The binder covers a patch of loops and flanking helices on the ascorbate-specific PTS system EIIA component from Eubacteriales, a surface that mixes nonpolar side chains with polar groups.

Target sequence: MEGFELTTQLVRFEKSAKDWEDAIRIATKDLLAGGYIKESYVDGIIDCVKEFGPYIVIAPDIALPHARPEKGAIKPGYSVTRFEEPVAFEADGSANARLFISLSCVESDTHILVLQEIVGILSDEEKKNMLFETDDAAEIVKAFHPQN

Starting minibinder, 94 residues: MKTKKEKRRKAIKRRIIFLFLDFAYGLPNFNVSNPKAQLKKLKKEKKELLDAIKEFRKESSEDDPEDYEYAEFLLKQLNKSYNKIKKYIDKLIQ

Predicted structure:
């Protein structure tokens, strides 16, 4: 995966969040600390969800926080945050997430490679289930970086 | 036969996951300076994705309820997101 390496320092386990805005701020915390994104990028994600709804919920219990690179993407990367308790994006329960894969894509075409990796995980039920069950950050890193 | 059908269904699943991720990834990036062109592009993307998800739903067996439920989830998310974006773009066209 070109330019997109996940490390255990970019994997975070949490019990809960106050609400979905708090969840996005928690889920992007490691990208902020690592210099991958600016605060304006996090604000951009939240503003877009407020405007267009929770488009970032891409599968049951999985969200993909992201914004336009111009909002403050500094270098390519992604992080994984899992909440023990589901985070609700809608009052009717139609959009919940426990697993947050936050993306920073700087160049226009680099997102394709990351999306293909996510496709591989979502289409492999065993890998997907492990992401929700493990307490070992190294196992999560391995799922995104299979050997061979 | 069973193995060939499973390979086809898995290939369709991978295709619709990618198409939906790409659609969702692109939603924050729509071009407000040309809203009529953006709406035309969005309608085309929606139709292609809708047709692909309906095909996947058709290819899902009764013995694969998770794939069927995922297709239903994607249809709801697509319609909801499209309707909100279309409403926003329509206001810009006025």
């Amino acid at each position: 995966m070109e330019g997109f390496e996940l490390t255990t320092q970019l994997v975070r386990f949490e019990k809960s969040a106050k609400d979905w805005e708090d969840a996005i701020r928690i889920a992007t915390k490691d990208l902020l600390a690592g210099g991958y994104i600016k605060e304006s990028y996090v604000d951009g994600i939240i503003d877009c969800v407020k405007e267009f709804g929770p488009y970032i919920v891409i599968a049951p219990d999985i969200a993909l926080p992201h914004a336009r690179p111009e909002k403050g993407a500094i270098k390519p990367g992604y992080s994984v945050t899992r909440f023990e308790e589901p985070v609700a994006f809608e009052a009717d329960g139609s959009a919940n997430a426990r697993l947050f894969i936050s993306l920073s894509c700087v160049e226009s075409d680099t997102h394709i490679l990351v999306l293909q990796e996510i496709v591989g995980i979502l289409s492999d039920e065993e890998k997907k289930n492990m992401l929700f069950e493990t307490d070992d950050a190294a196992e999560i890193v391995k799922a995104f970086h299979p050997q061979n | 036969m069973k193995t060939k059908k499973e390979k086809r269904r898995k290939a369709i699943k991978r295709r619709i996951i990618f198409l939906f991720l790409d659609f969702a990834y692109g939603l924050p990036n729509f071009n407000v300076s040309n809203p009529k062109a953006q709406l035309k592009k969005l309608k085309k993307e929606k139709k292609e994705l809708l047709d692909a998800i309906k095909e996947f739903r058709k290819e899902s067996s009764e013995d694969d309820p998770e794939d069927y439920e995922y297709a239903e989830f994607l249809l709801k998310q697509l319609n909801k997101s499209y309707n909100k974006i279309k409403k926003y773009i329509d206001k810009l066209i006025q």

The binder's first helix runs from target V119 and L115, past I58, to H66 and Y55. Its third helix follows the target from E51 to P60. Every structure and binding effect described here is computed, not measured. Each mutant is compared with the template, the best design so far, from which it is made.

Changing R to K at position 14 has no appreciable predicted effect on binding to the target. The arginine, in the first helix, rests on target V119 and hydrogen-bonds to S123. Lysine lies against both without the bond, which suggests that the bond contributes little. The template keeps R14.

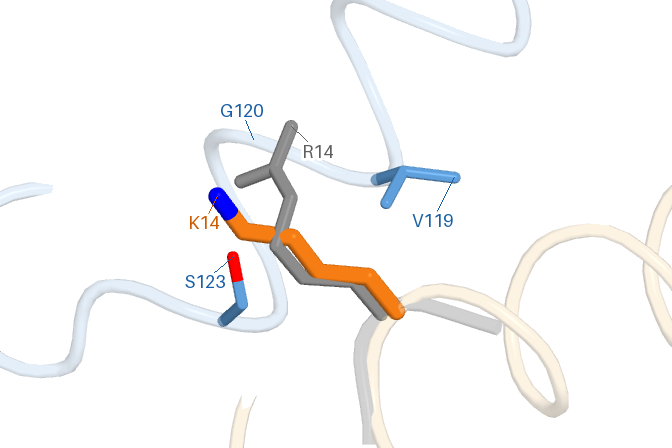
R to K at position 14, with the old side chain in gray, the new in orange, and target V119, G120 and S123 in blue. Throughout, dashed lines are the polar contacts of just the one model drawn; some don't hold up in repeat predictions, and the text doesn't count them.

For the mutant with K to Q at position 84, the predicted strength of binding persists. This third-helix lysine touches target F52 and G53, while glutamine touches only F52. The positive charge seems dispensable, but the substitution is not adopted.

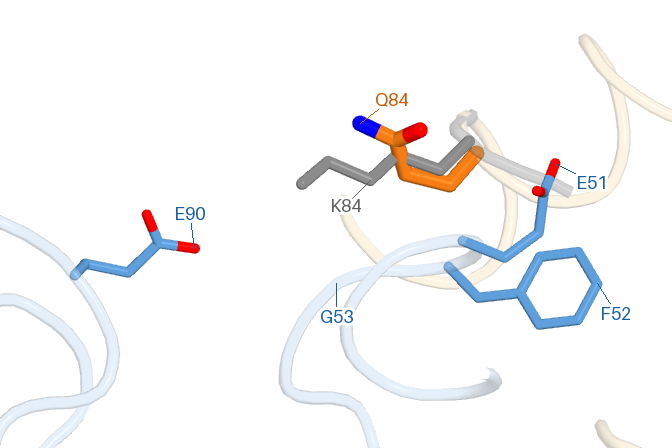
K to Q at position 84, with target E51, F52, G53 and E90.

With F to H at position 73 introduced, the binder's modelled affinity falls sharply. From the third helix, phenylalanine covers the target loop from V57 to P60. The smaller, more polar histidine reaches only A59 and P60, and binder Y70 and Q77 lose their hydrogen bonds to the backbone of target I58 and V57. The nonpolar ring probably helps seat its neighbours.

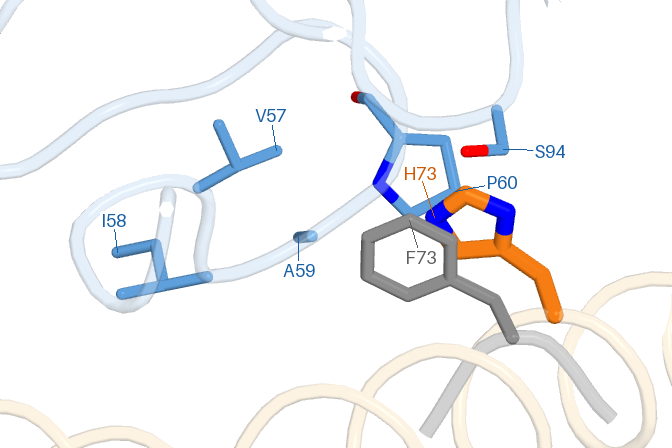
F to H at position 73, with target V57, I58, A59 and P60.

Combining L to P at position 21 with Y to N at position 70 is likely a major setback for predicted binding. In the template, L21 sits among target I58, L115 and I118, while Y70 bonds to the I58 backbone and leans on A59 and P60. The mutant cannot be placed reliably on the target. Proline may distort the first helix and asparagine may be too short to replace tyrosine, but their effects cannot be separated.

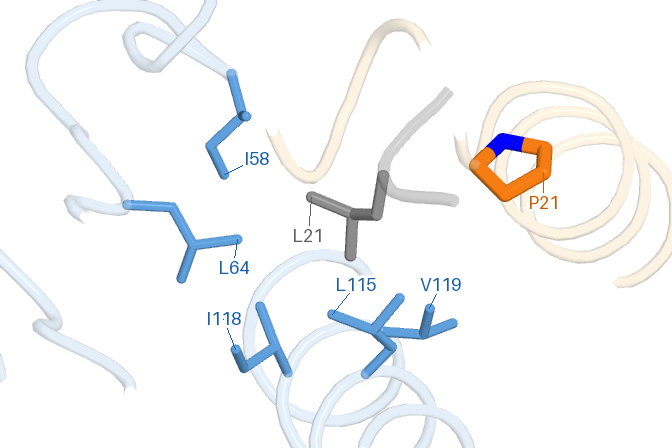
L to P at position 21, laid onto the template's pose, with target I58, L115 and I118.

In this model, P to M at position 28 appears to leave the binder much worse at binding the target. Proline, near the end of the first helix, nestles against target C48, Y55 and H66. With methionine, no dependable bound arrangement emerges, so it is only an inference that the compact ring fits better than a long, flexible chain.

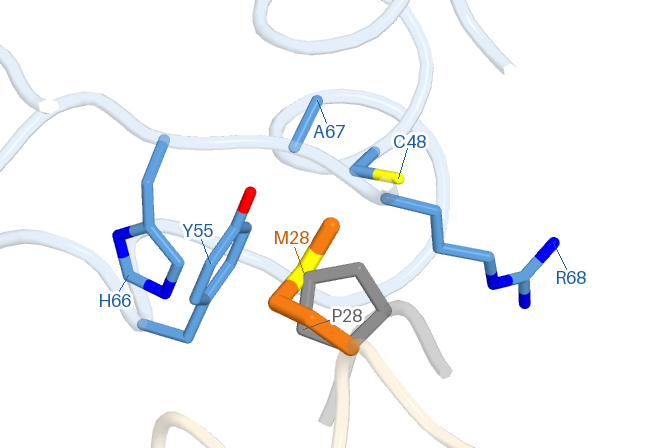
P to M at position 28, with target C48, Y55 and H66.

Pairing Y to H at position 70 with S to N at position 81 is predicted to be unfavorable for binding. Histidine keeps the contacts with target A59 and P60 but drops the hydrogen bond to I58. Further along the third helix, asparagine settles against target Y55, which serine only grazes. Binder F73 also loses target I58, and Q77 its bond to V57. A looser hold on this loop could explain the result, though either substitution might be responsible.

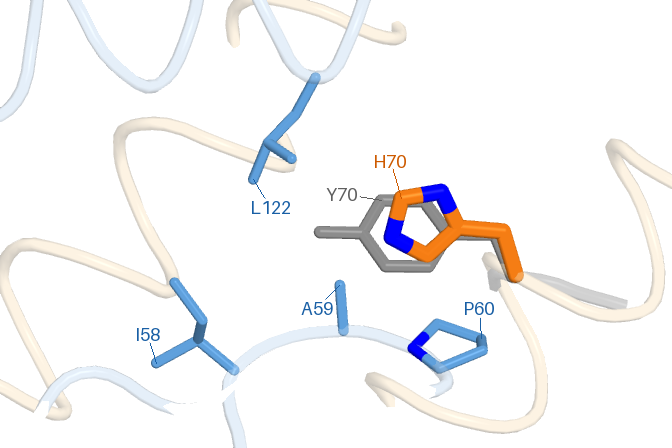
Y to H at position 70, with target I58, A59, P60 and L122.

For the mutant with L to K at position 21 and F to H at position 73, the computed strength of binding shrinks greatly. Both original residues meet nonpolar side chains around target I58, and the mutant's placement is too uncertain to assign contacts. Burying a lysine there should be costly, but H73 alone already causes a large predicted loss, so the lysine's share is unknown.

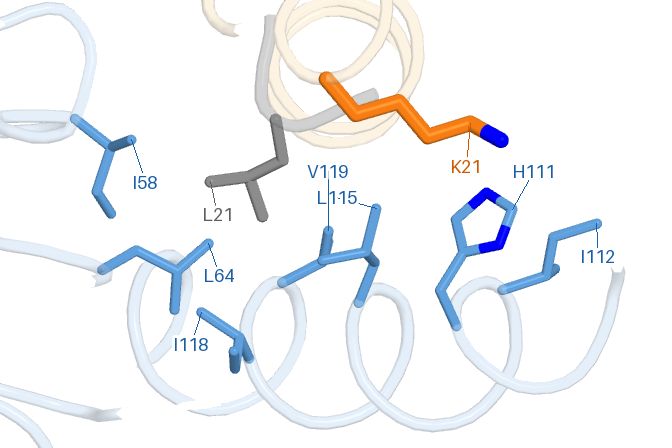
L to K at position 21, laid onto the template's pose, with target I58, L64, L115 and I118.

With I to M at position 17 and F to Y at position 20 introduced, predicted affinity for the target rises. Methionine keeps isoleucine's contacts with target V119 and L122 but not S123. Tyrosine stays on target I58 and adds a hydrogen bond to the Y55 backbone. Elsewhere, binder Y25 gains target L115, and Y70 loses its bond to I58. Adding a hydroxyl while preserving the ring is a plausible source of the gain, although neither substitution is tested alone. This mutant becomes the template.

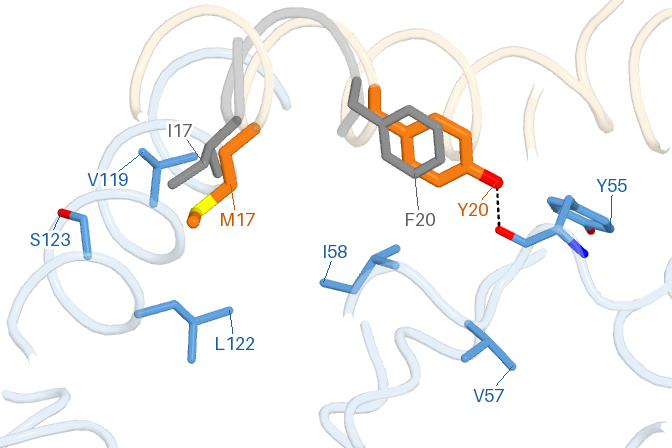
I to M at position 17 and F to Y at position 20, with target Y55, I58, V119 and L122.

L to Y at position 21, together with D to Q at position 22, is likely a large setback for modelled binding. Of leucine's three target partners, tyrosine retains only I58. Glutamine gives up aspartate's hydrogen bond to target H111 and merely brushes L115. Binder Y20 loses its bond to Y55, and F30 its contact with F52. The bulkier ring may shift the helix, but the lost aspartate could also matter.

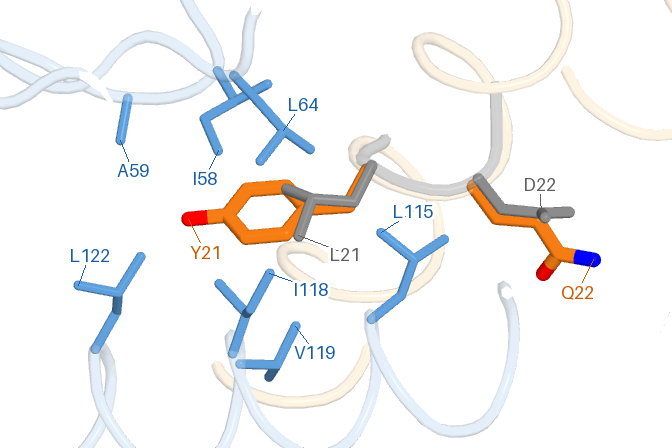
L to Y at position 21 and D to Q at position 22, with target I58, L115 and I118.

In this model, Y to F at position 88 appears to leave the binder no better or worse at binding. Either ring, late in the third helix, lies against target E51 and F52, so the hydroxyl seems unneeded. Binder F18 loses target I112 without evident cost. The template keeps Y88.

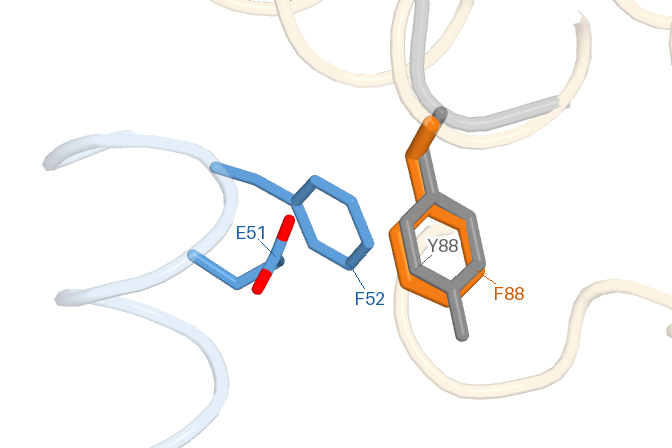
Y to F at position 88, with target E51 and F52.

Changing Q to E at position 77 is predicted to be strongly unfavorable. This third-helix glutamine hydrogen-bonds to the backbone of target P54 and V57, whereas glutamate only skims P54, S94 and A95. Binder Y20 also loses its bond to Y55, and F73 its contact with I58. The two side chains are similar in size, so the probable cause is that charged glutamate cannot donate hydrogen bonds to backbone carbonyls.

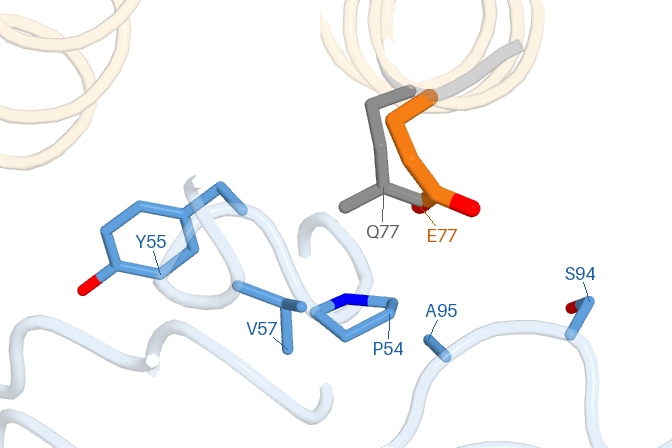
Q to E at position 77, with target P54, V57, S94 and A95.

For the mutant with D to V at position 22 and P to W at position 28, the expected strength of binding shrinks. Valine forfeits the bond to target H111 and scarcely reaches I112 and L115. Tryptophan keeps proline's target partners, adds R68 and hydrogen-bonds to Y55. However, binder A24 and Y25 lose their backbone bonds to target H66, and L21 loses I118. The extra contacts may come at the expense of the helix's fit, though neither substitution is isolated.

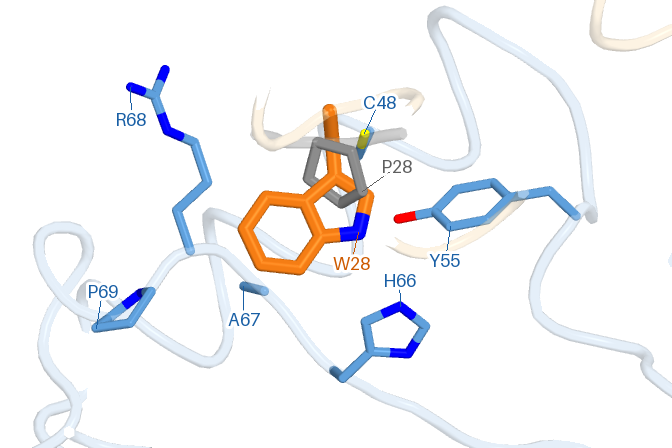
P to W at position 28, with target C48, Y55, H66, A67 and R68.

With K to F at position 13 introduced, computed affinity rises. Direct contacts do not explain this: the first-helix lysine hardly meets target E125, and phenylalanine has no consistent partner. Elsewhere, binder M17 gains target S123, L74 gains I58, and Y70 recovers its bond to the I58 backbone. Meanwhile, binder F18 loses V119, F73 loses I58, and K80 loses a salt bridge to E90. The effect may be an indirect adjustment of the helices. This mutant becomes the template.

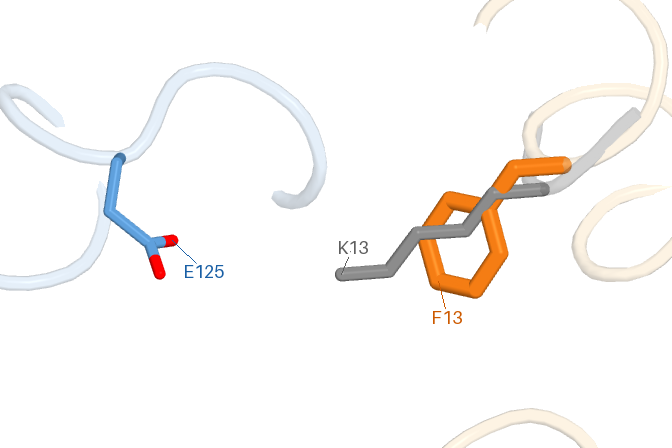
K to F at position 13, with target E125.

Y to S at position 25, combined with V to E at position 32, is likely a setback for predicted binding. Serine still touches target H111 and L115 but lacks tyrosine's contact with C105 and its backbone bond to H66. Position 32, in a binder loop, has no lasting target contact in either form. Binder L27 and L74 lose contacts, while F18 and Y88 gain some. The missing ring is the more obvious explanation, but the glutamate may contribute.

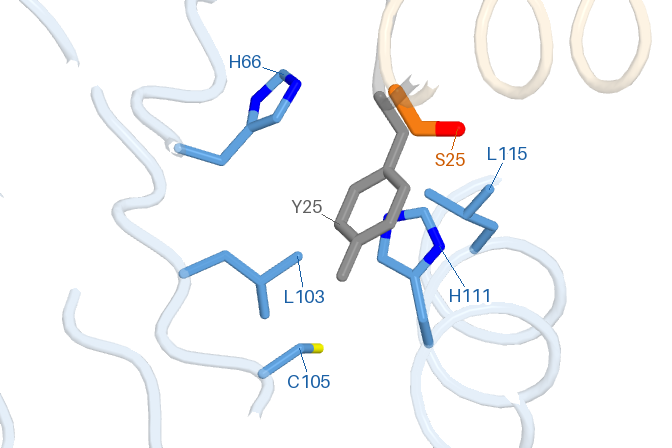
Y to S at position 25, with target H66, C105, H111 and L115.

Modelled on the current template, Y to F at position 88 appears to leave binding about the same. Tyrosine now only grazes target E51, and phenylalanine makes no stable contact, as befits a position at the rim. The substitution is not kept.

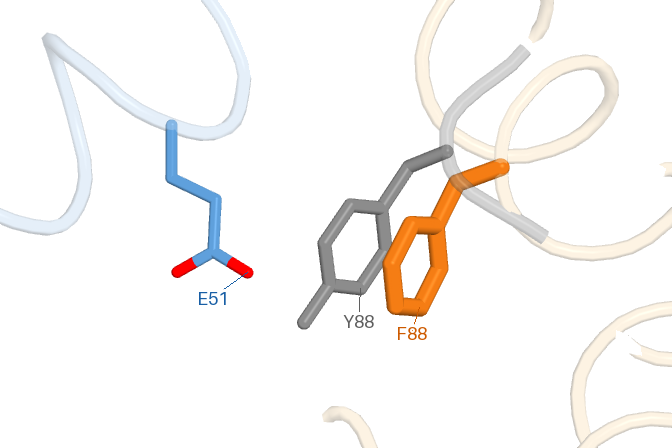
Y to F at position 88, with target E51.

The best design carries K to F at position 13, I to M at position 17 and F to Y at position 20. It is predicted to bind far better than the starting design, with a confidently modelled interface.

Final sequence: MKTKKEKRRKAIFRRIMFLYLDFAYGLPNFNVSNPKAQLKKLKKEKKELLDAIKEFRKESSEDDPEDYEYAEFLLKQLNKSYNKIKKYIDKLIQ

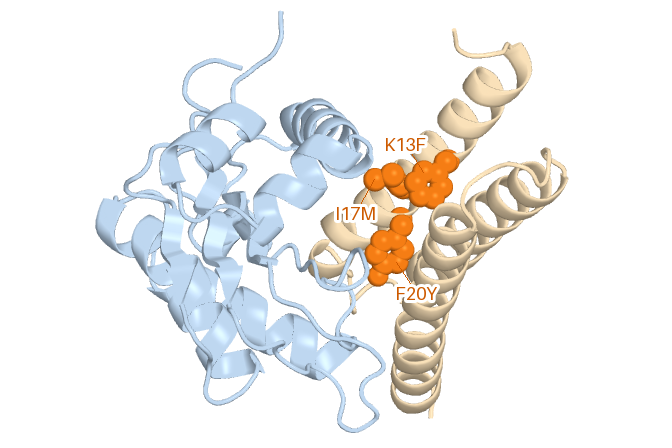
The whole final complex, with the target in pale blue, the binder in pale orange and the side chains that differ from the start as orange spheres.

The predictions favor a binder that covers the nonpolar surface around target I58 and L115 while hydrogen-bonding to the loop backbone from P54 to I58. On the binder's third helix, the clearest preferences are a nonpolar ring at 73 and a hydrogen-bond-donating amide at 77. On the first helix, they favor compact proline at 28 and, for unclear reasons, phenylalanine over lysine at 13. Paired substitutions give less direct support for leucine at 21, aspartate at 22, tyrosines at 25 and 70, and methionine at 17 alongside tyrosine at 20. Positions 14, 84 and 88 tolerate the conservative changes tried. The predictions argue against histidine at 73, glutamate at 77 and larger side chains at 28, and more tentatively against proline, charge or added bulk at 21.